The target is a leucine-rich repeat protein from an unclassified Apibacter, possibly a single domain of it.

Target sequence: TPFNGNVILPPNLKEIPNLMFSQFTGSVTLPAALETIEHKAFLLAKIDKLDFSSTPNLNTIKDRAFEALEITSNNNTLDFSKNLKLTSFIPN

Starting nanobody, numbered sequentially rather than by an antibody scheme: QVQLVESGGGLVRTGGSLRLSCAASGSISSDHLMKWYRQAPGLQREWIATIDSEGIAVYASSVEGRFTGSRENEETVYLYLNNLEPEDTAVYYCEVLDGETYELYWGQGTQVTVSS

Co-folded model of the target and the binder:
């Protein structure tokens, strides 16, 4: 069965790897130093909340990173308004 | 059908080291992700490491600097546990996600016991 809990990524991690949270159910604390979200990183995930306001260096989101992602809080949305370094992004 | 087998657990004194292995048998795509979890009695499962198909590893803060993950080949990864403490006592599980089918597989776990 898929892991169900809280993952706190190391704060100096710059990259969330390919598939890291694919099919994951739970909570993720994003690294403050995050720059890149790799291919399919959150594919088919059920995440309580993703807070990108705390990751100001995020600049790259690769293909299918959020495909079929469900945010289980009451908004089901992702907010990138504070991610001023993000040069390209194709939401799924 | 993929089956996972963890091995390498055992009894070790504080400060000791172990090498765990996770071996997949059966047909698994070359694009897959292997993760290590552990579960101590009465506690929730804890993610401790992820090793991608290229062998790049990410660690939980609780084990960073002490545990090292590596990939031997497409079917086998290792987790080197160094400077073990009694708090590391747990059953260690391997999980594999197939990156083409998105099927998720778990092993039976291997027990690690760290004595003071």
């Amino acid at each position: 069965t898929p892991f169900n809990g809280n993952v706190i990524l190391p704060p100096n991690l710059k990259e969330i790897p390919n598939l890291m949270f694919s099919q994951f159910t739970g909570s993720v604390t994003l690294p403050a130093a995050l720059e890149t979200i790799e291919h399919k990183a959150f594919l088919l995930a059920k995440i309580d909340k993703l807070d990108f306001s705390s990751t100001p260096n995020l600049n790259t989101i690769k293909d299918r990173a959020f495909e079929a992602l469900e945010i289980t809080s009451n908004n089901n949305t992702l907010d990138f308004s504070k991610n001023l370094k993000l040069t390209s992004f194709i939401p799924n | 059908q993929v089956q996972l087998v963890e091995s390498g657990g055992g009894l070790v004194r504080t400060g000791g080291s172990l090498r765990l292995s996770c071996a997949a048998s059966g047909s698994i795509s070359s694009d897959h992700l292997m993760k290590w979890y552990r579960q101590a009695p009465g506690l929730q499962r804890e993610w401790i490491a992820t090793i991608d198909s290229e062998g790049i590893a990410v660690y939980a803060s609780s084990v960073e600097g002490r545990f090292t993950g590596s990939r031997e080949n497409e079917e086998t990864v290792y987790l080197y546990l160094n400077n073990l403490e009694p708090e590391d006592t747990a059953v260690y599980y391997c999980e594999v996600l197939d990156g083409e089918t998105y099927e998720l597989y778990w092993g039976q776990g291997t027990q690690v016991t760290v004595s003071s």

Nothing here comes from a binding experiment: every structure and every outcome is a computed prediction.

What happens when the starting nanobody receives I56T, G99V, Y102H and E103R?

Prediction: A large loss against the reference, meaning the best design so far, here the starting one. The mutant has no reliable binding pose. Of the replaced residues, Y102 in CDR3 does the most, lying against target L43 and L44 and hydrogen bonding to Q23 and R64. With four simultaneous mutations, though, none can be singled out.

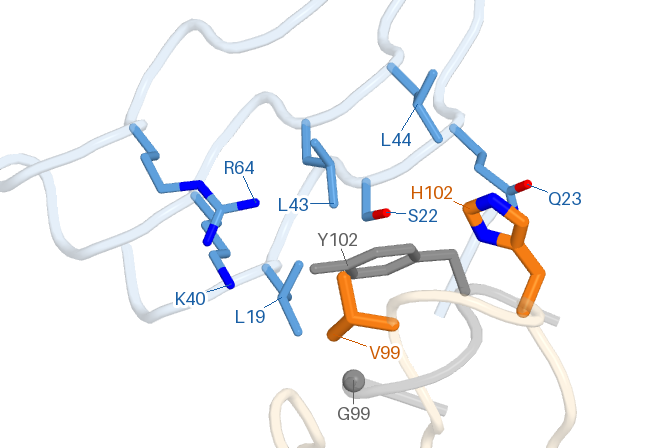
Y102H and G99V near target Q23, K40, L43 and R64, with old side chains in gray, new ones in orange and target residues in blue. Here and below, any dashes link polar atoms that lie close in one sampled model; the text goes by what most predictions agree on, which may be fewer bonds.

How does a mutant with D31E, D52N, E54D and E100D fare?

Prediction: The loss is large, and its placement on the target is uncertain. Only D31, in CDR1, has steady contacts in the reference: a hydrogen bond to target N18 and a salt bridge to K40. Glutamate keeps the charge but reaches farther, which might disturb both, although the other mutations could equally be responsible.

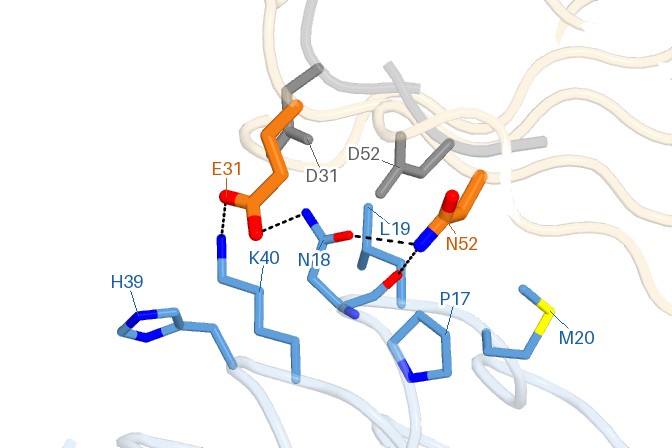
D31E and D52N beside target N18, M20 and K40.

What about D31M, V58I, Y59F and E95W together?

Prediction: This mutant suffers a large loss and finds no dependable pose. Methionine cannot form D31's salt bridge to target K40, and isoleucine adds bulk where V58, in CDR2, rests on target L13 and P17. Y59 only grazes the target and E95 has no lasting contact. The individual effects cannot be separated.

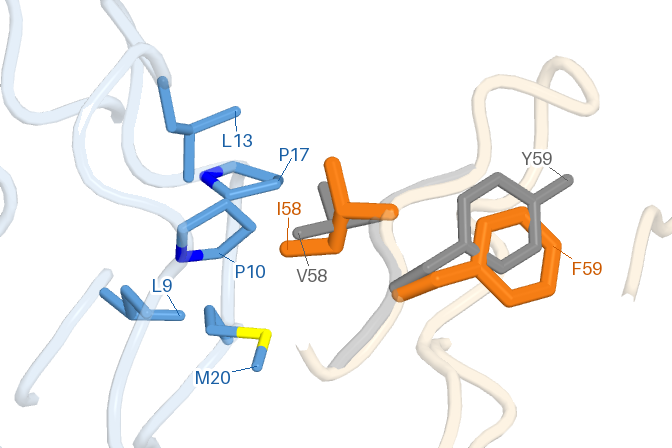
V58I and Y59F near target P10, L13 and P17, with the mutant overlaid on the reference pose.

What does D52N do by itself?

Prediction: It brings a large loss, with no well-defined complex. The mutation swaps a CDR2 carboxylate for a neutral amide of similar size. Since D52 has no steady hold on the target, the contacts do not explain the result.

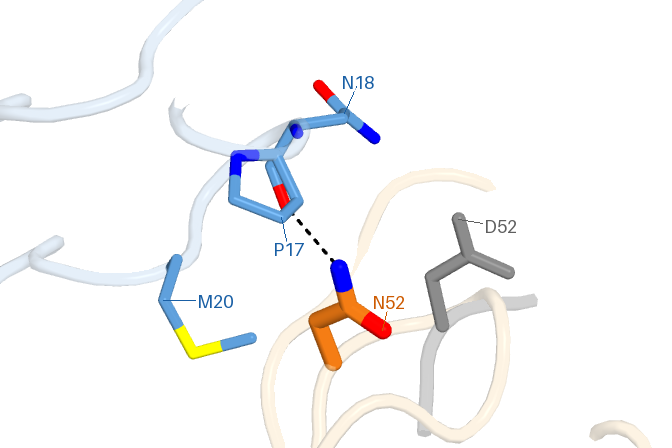
D52N next to target P17, N18 and M20.

What follows from D31E, E54K, E103T and L104P?

Prediction: A loss, again without a trustworthy pose. The mutant lengthens the side chain that pairs with target K40, reverses a CDR2 charge, removes a CDR3 charge and introduces a proline that restricts the loop's backbone. Apart from D31, these positions have little or no target contact, so the cause stays open.

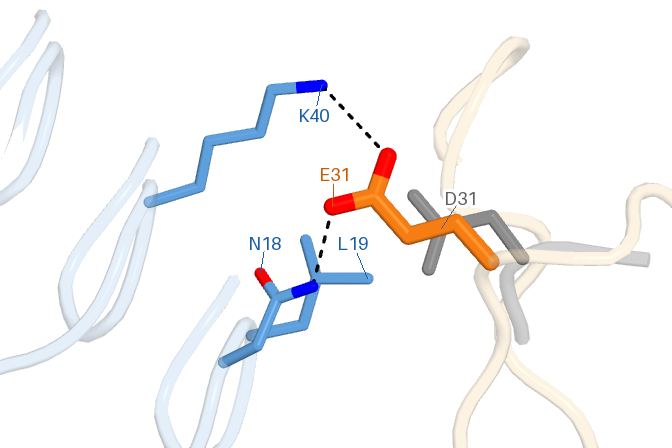
D31E with target N18, L19 and K40.

How does D52N perform alongside Y59F, E95M and E103D?

Prediction: The result is a large loss, and the binding geometry is unresolved. None of the four original residues does more than brush the target. D52N alone gives a similar outcome, so the other three evidently fail to rescue it.

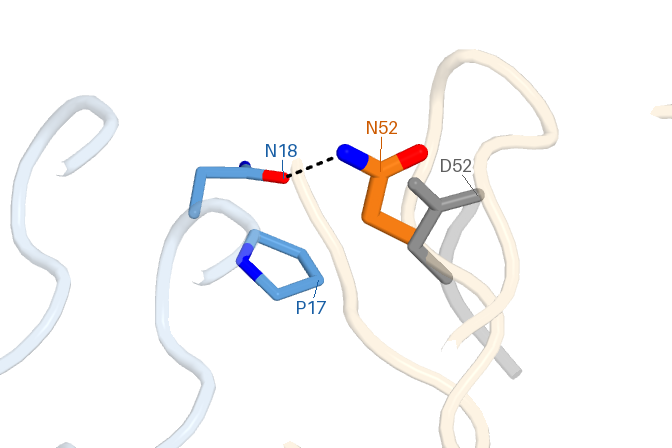
D52N beside target P17 and N18.

What if D52N is combined with I56Y, L97E and L104N?

Prediction: A large gain, and this mutant becomes the reference. The nanobody settles into a shifted pose. In CDR2, two positions that had no steady contact now engage: N52 hydrogen bonds to the backbone of target N18, while Y56 lays its ring on P17 and hydrogen bonds to E15. In CDR3, L97 only rested against target L19 and S22, whereas E97 hydrogen bonds to S22 and Q23, and N104 adds another bond to Q23.

Elsewhere, binder K35 moves its bond from the backbone of target M20 to that of S22, and binder W47 picks up target F24. Polar side chains plausibly suit the polar S22 and Q23, but the credit belongs to the set. D52N, unfavorable alone, is evidently acceptable in this company.

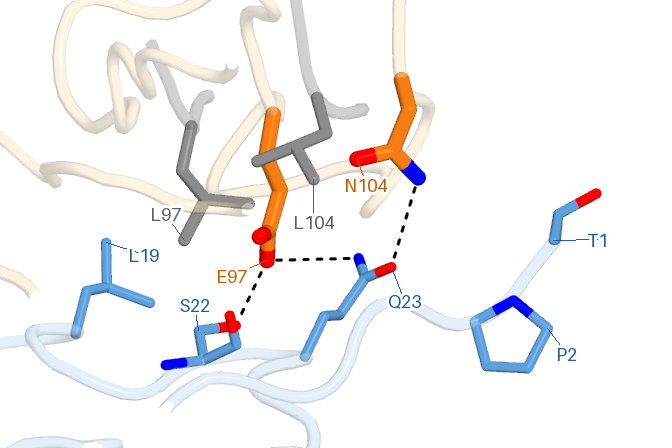
L97E and L104N near target L19, S22 and Q23.

How does the new reference respond to V58E?

Prediction: With a large loss. V58 sits against target M20 and F21, and glutamate retains only M20. The pose moves, and framework residues Y37 and R45 let go of target F3. A new salt bridge from binder E100 to target R64 does not compensate. A charge is probably a poor match for this nonpolar patch.

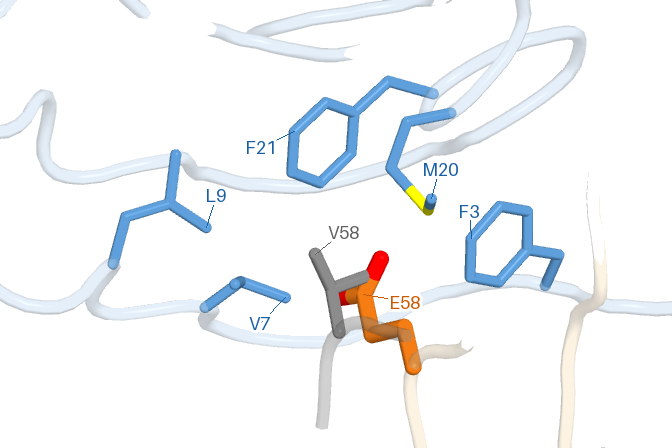
V58E among target V7, L9, M20 and F21.

And V58P, at the same position?

Prediction: Here too the loss is large. Proline lies on target P10, L13 and P17 instead of M20 and F21. In the altered pose, binder N52 loses its bond to target N18 and binder W47 loses target F24. Proline is nonpolar, so valine's shape and backbone preferences seem to matter as well as its lack of charge.

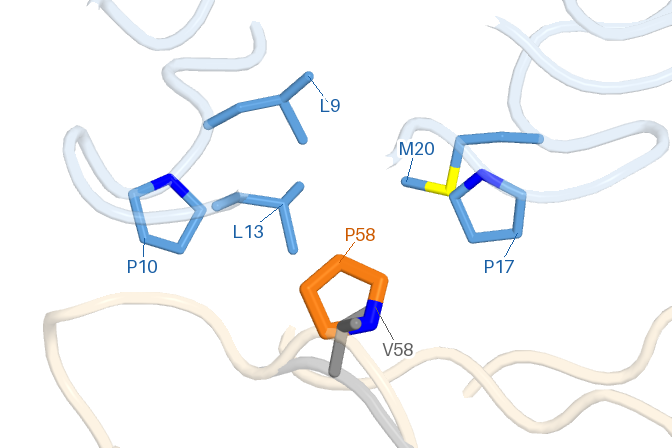
V58P near target P10, L13, P17 and M20, with the reference overlaid on the mutant's pose.

What is the effect of A57V, one residue earlier in CDR2?

Prediction: A gain, so A57V joins the reference. Neither alanine nor valine makes steady contact with the target. Target F3 acquires binder W47 as a partner while losing R45 and W106, and binder N104 drops its bond to target Q23. These changes offer no clear explanation. Valine may steady the segment between Y56 and V58, but that is conjecture.

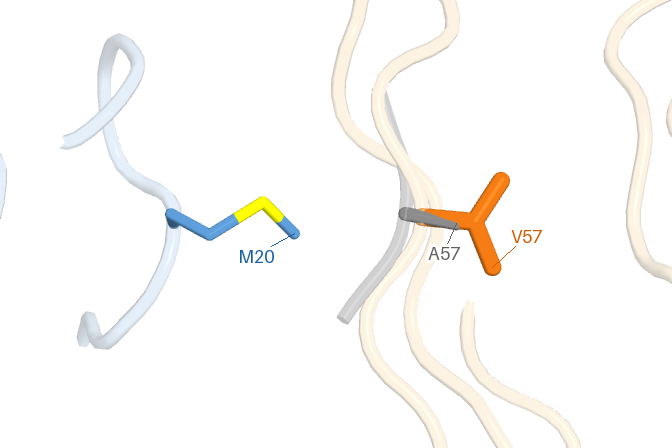
A57V shown with target M20.

What comes of D31T, H32Y, I51E and G99L?

Prediction: The mutant shows a large loss and cannot be placed reliably. Both D31 and the backbone of G99 engage target K40 in the reference. Threonine gives up the charge, and leucine restricts a backbone that glycine leaves flexible. H32 and I51 make only glancing contact, though a charge at 51 might disturb the nanobody's own packing. Any of these could contribute.

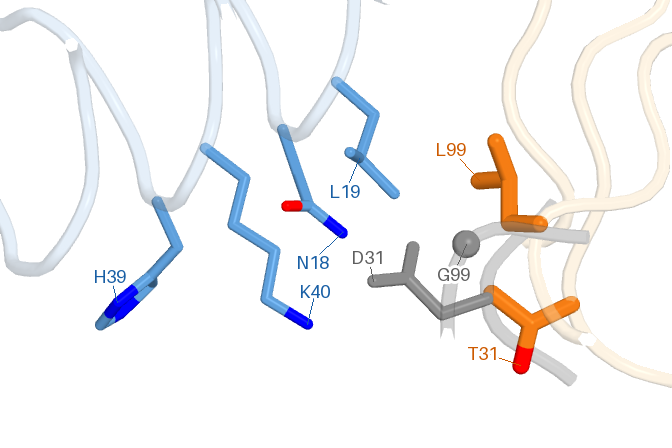
D31T and G99L near target N18, L19 and K40.

What does L33M do in CDR1?

Prediction: It causes a large loss. Methionine touches target L19 and M20 just as leucine does, so the contacts leave this unexplained. Perhaps the branched, less flexible leucine fits the spot more snugly.

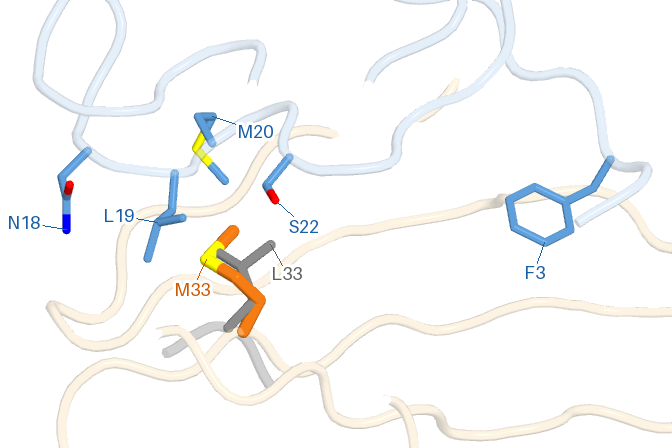
L33M beside target L19, M20 and S22.

How does N104Q compare with the reference?

Prediction: It comes out as a loss. N104 only skims target Q23 in this reference, while the longer glutamine rests against it without forming a hydrogen bond. The added contact brings no benefit, and the reason for the decline is unclear.

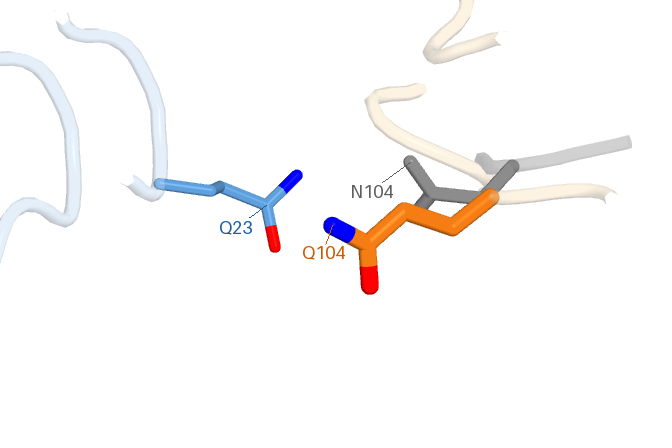
N104Q next to target Q23.

What happens with D31G, Y56K, G99D and N104D?

Prediction: A large loss, with no credible pose. Glycine removes the side chain that bonds to target N18 and K40. Lysine could in principle pair with target E15, but it lacks the ring that Y56 sets on P17. Two new negative charges also enter CDR3. The mutant does not reveal which change matters most.

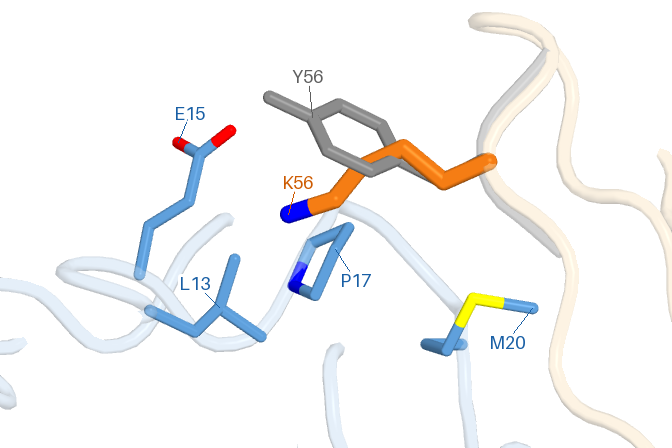
Y56K near target E15 and P17, with the mutant overlaid on the reference pose.

What does histidine do at position 52, in N52H?

Prediction: The mutation leads to a large loss. Histidine keeps asparagine's contact with target M20 and its bond to the N18 backbone, and even adds contacts with P17 and N18. However, binder Y56 loses its bond to target E15, and binder D31 its salt bridge to target K40. The larger ring may gain its own contacts at its neighbors' expense.

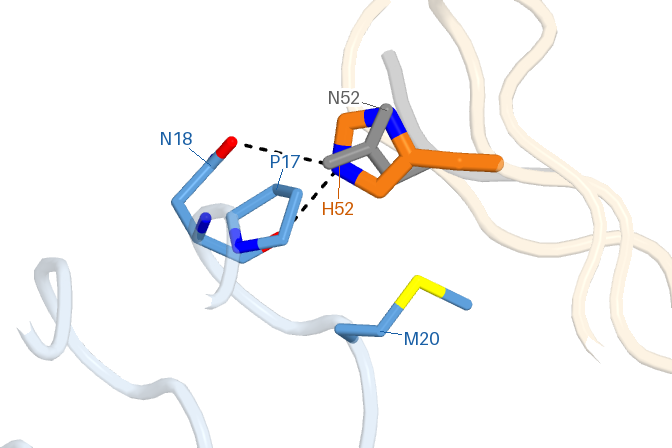
N52H with target P17, N18 and M20.

How does E97N fare in CDR3?

Prediction: Its loss is large. E97 hydrogen bonds to target S22 and Q23, whereas the shorter asparagine hardly reaches either. Binder Y102 also loses its backbone bond to Q23, and the return of N104's bond to that residue is not enough. Reach appears to matter here.

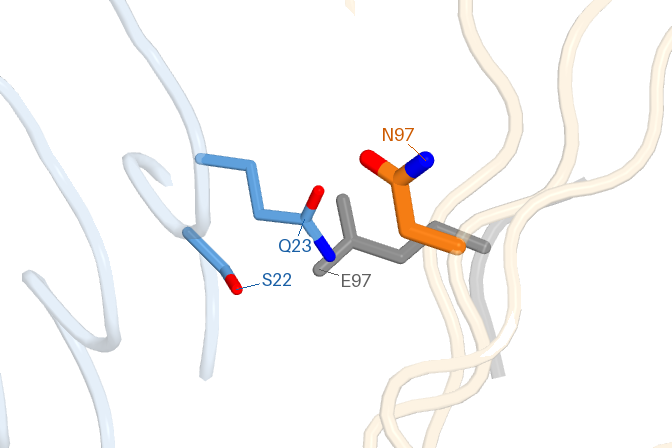
E97N beside target S22 and Q23.

What results from pairing T50N with Y102H?

Prediction: A gain, and both mutations are carried into the reference. In CDR2, T50 leans on target F3 and M20, while N50 instead hydrogen bonds to the M20 backbone. In CDR3, H102 preserves tyrosine's backbone bond to target Q23 and its contact with L43, but trades L44 and R64 for packing and a hydrogen bond with K40. Binder D31 gives up its salt bridge to that lysine, and N104 regains its bond to target Q23.

The new hydrogen bonds plausibly outweigh what is lost, though neither mutation is tested alone. Y102H also appears in the first mutant, so that loss does not rule out histidine here.

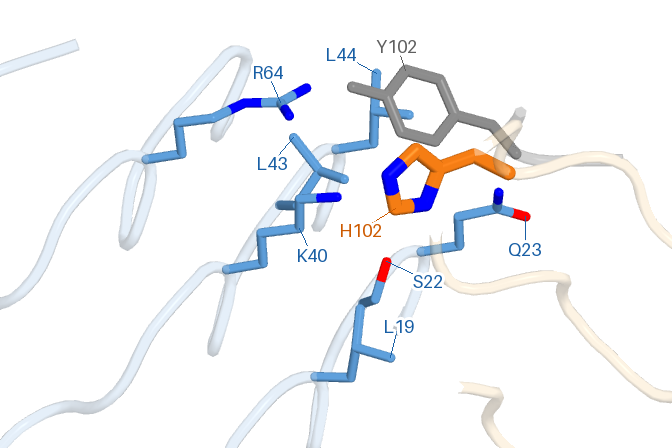
Y102H among target Q23, K40, L43, L44 and R64.

What does E97H do to this reference?

Prediction: It produces a loss. Histidine matches glutamate's hydrogen bonds to target S22 and Q23, but binder H102 and N104 both lose their bonds to Q23. New links from binder D31 to target K40 and from binder K35 to target Q23 do not make up the difference. The ring may unsettle the surrounding CDR3 arrangement.

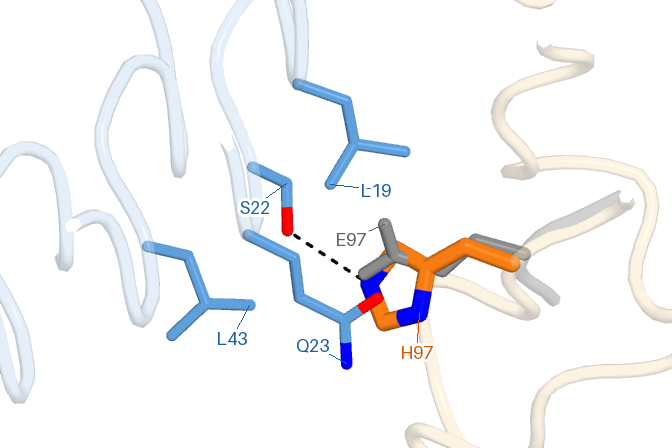
E97H near target S22, Q23 and L43.

And what about E97S?

Prediction: The outcome is a loss. Serine forms neither of glutamate's hydrogen bonds and only brushes target Q23, probably because it is too short. Framework residue S61 also loses a hydrogen bond to target N6. Binder D31 and E100 both gain salt bridges to target K40, yet the mutant still trails the reference.

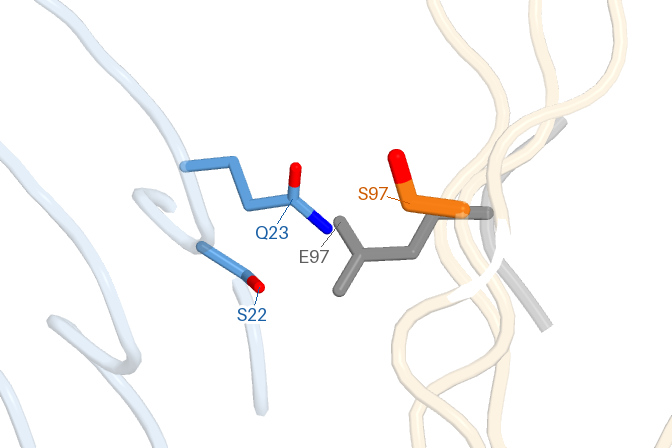
E97S with target S22 and Q23.

Which design is best overall?

The last reference, carrying T50N, D52N, I56Y, A57V, L97E, Y102H and L104N, shows a large predicted gain over the start and has a confidently modelled interface.

Final sequence: QVQLVESGGGLVRTGGSLRLSCAASGSISSDHLMKWYRQAPGLQREWIANINSEGYVVYASSVEGRFTGSRENEETVYLYLNNLEPEDTAVYYCEVEDGETHENYWGQGTQVTVSS

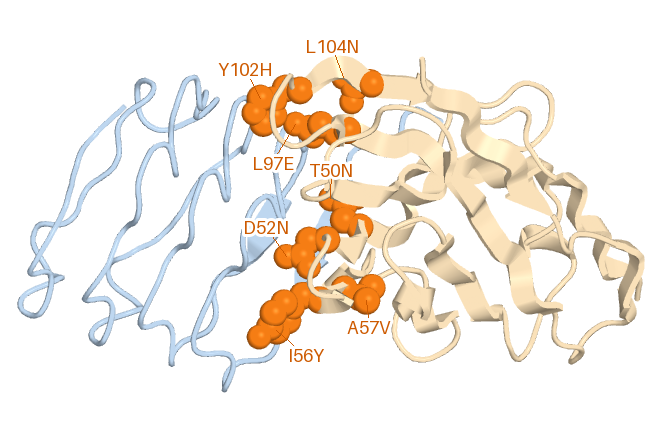
The final complex, with the target in pale blue, the nanobody in pale orange and side chains that differ from the start as orange spheres.

What does this target want from a binder?

The predictions favor a nonpolar center surrounded by well-placed hydrogen bonds. Binder L33 and V58 cover target M20, V58 also meets F21, and framework W47 lies on V7 and F24. Around them, compact amides at binder positions 50 and 52 and the lysine at 35 bond to the target backbone at M20, N18 and S22, respectively. Tyrosine at 56 serves both target P17 and E15, with valine preferred to alanine beside it at 57. Binder D31 holds target N18, and S61 holds target N6.

In CDR3, the predictions favor glutamate at 97, long and polar enough to bond to target S22 and Q23. Binder H102 and N104 also engage Q23, while H102 and the backbone of G99 hold target K40. Several of these residues arrive in groups, so their separate worth is uncertain.

The predictions disfavor glutamate or proline at 58, short side chains or histidine at 97, histidine at 52, and even the conservative L33M and N104Q. Extra contacts or salt bridges alone are a poor guide, since several mutants that add them while disturbing existing bonds end in a predicted loss.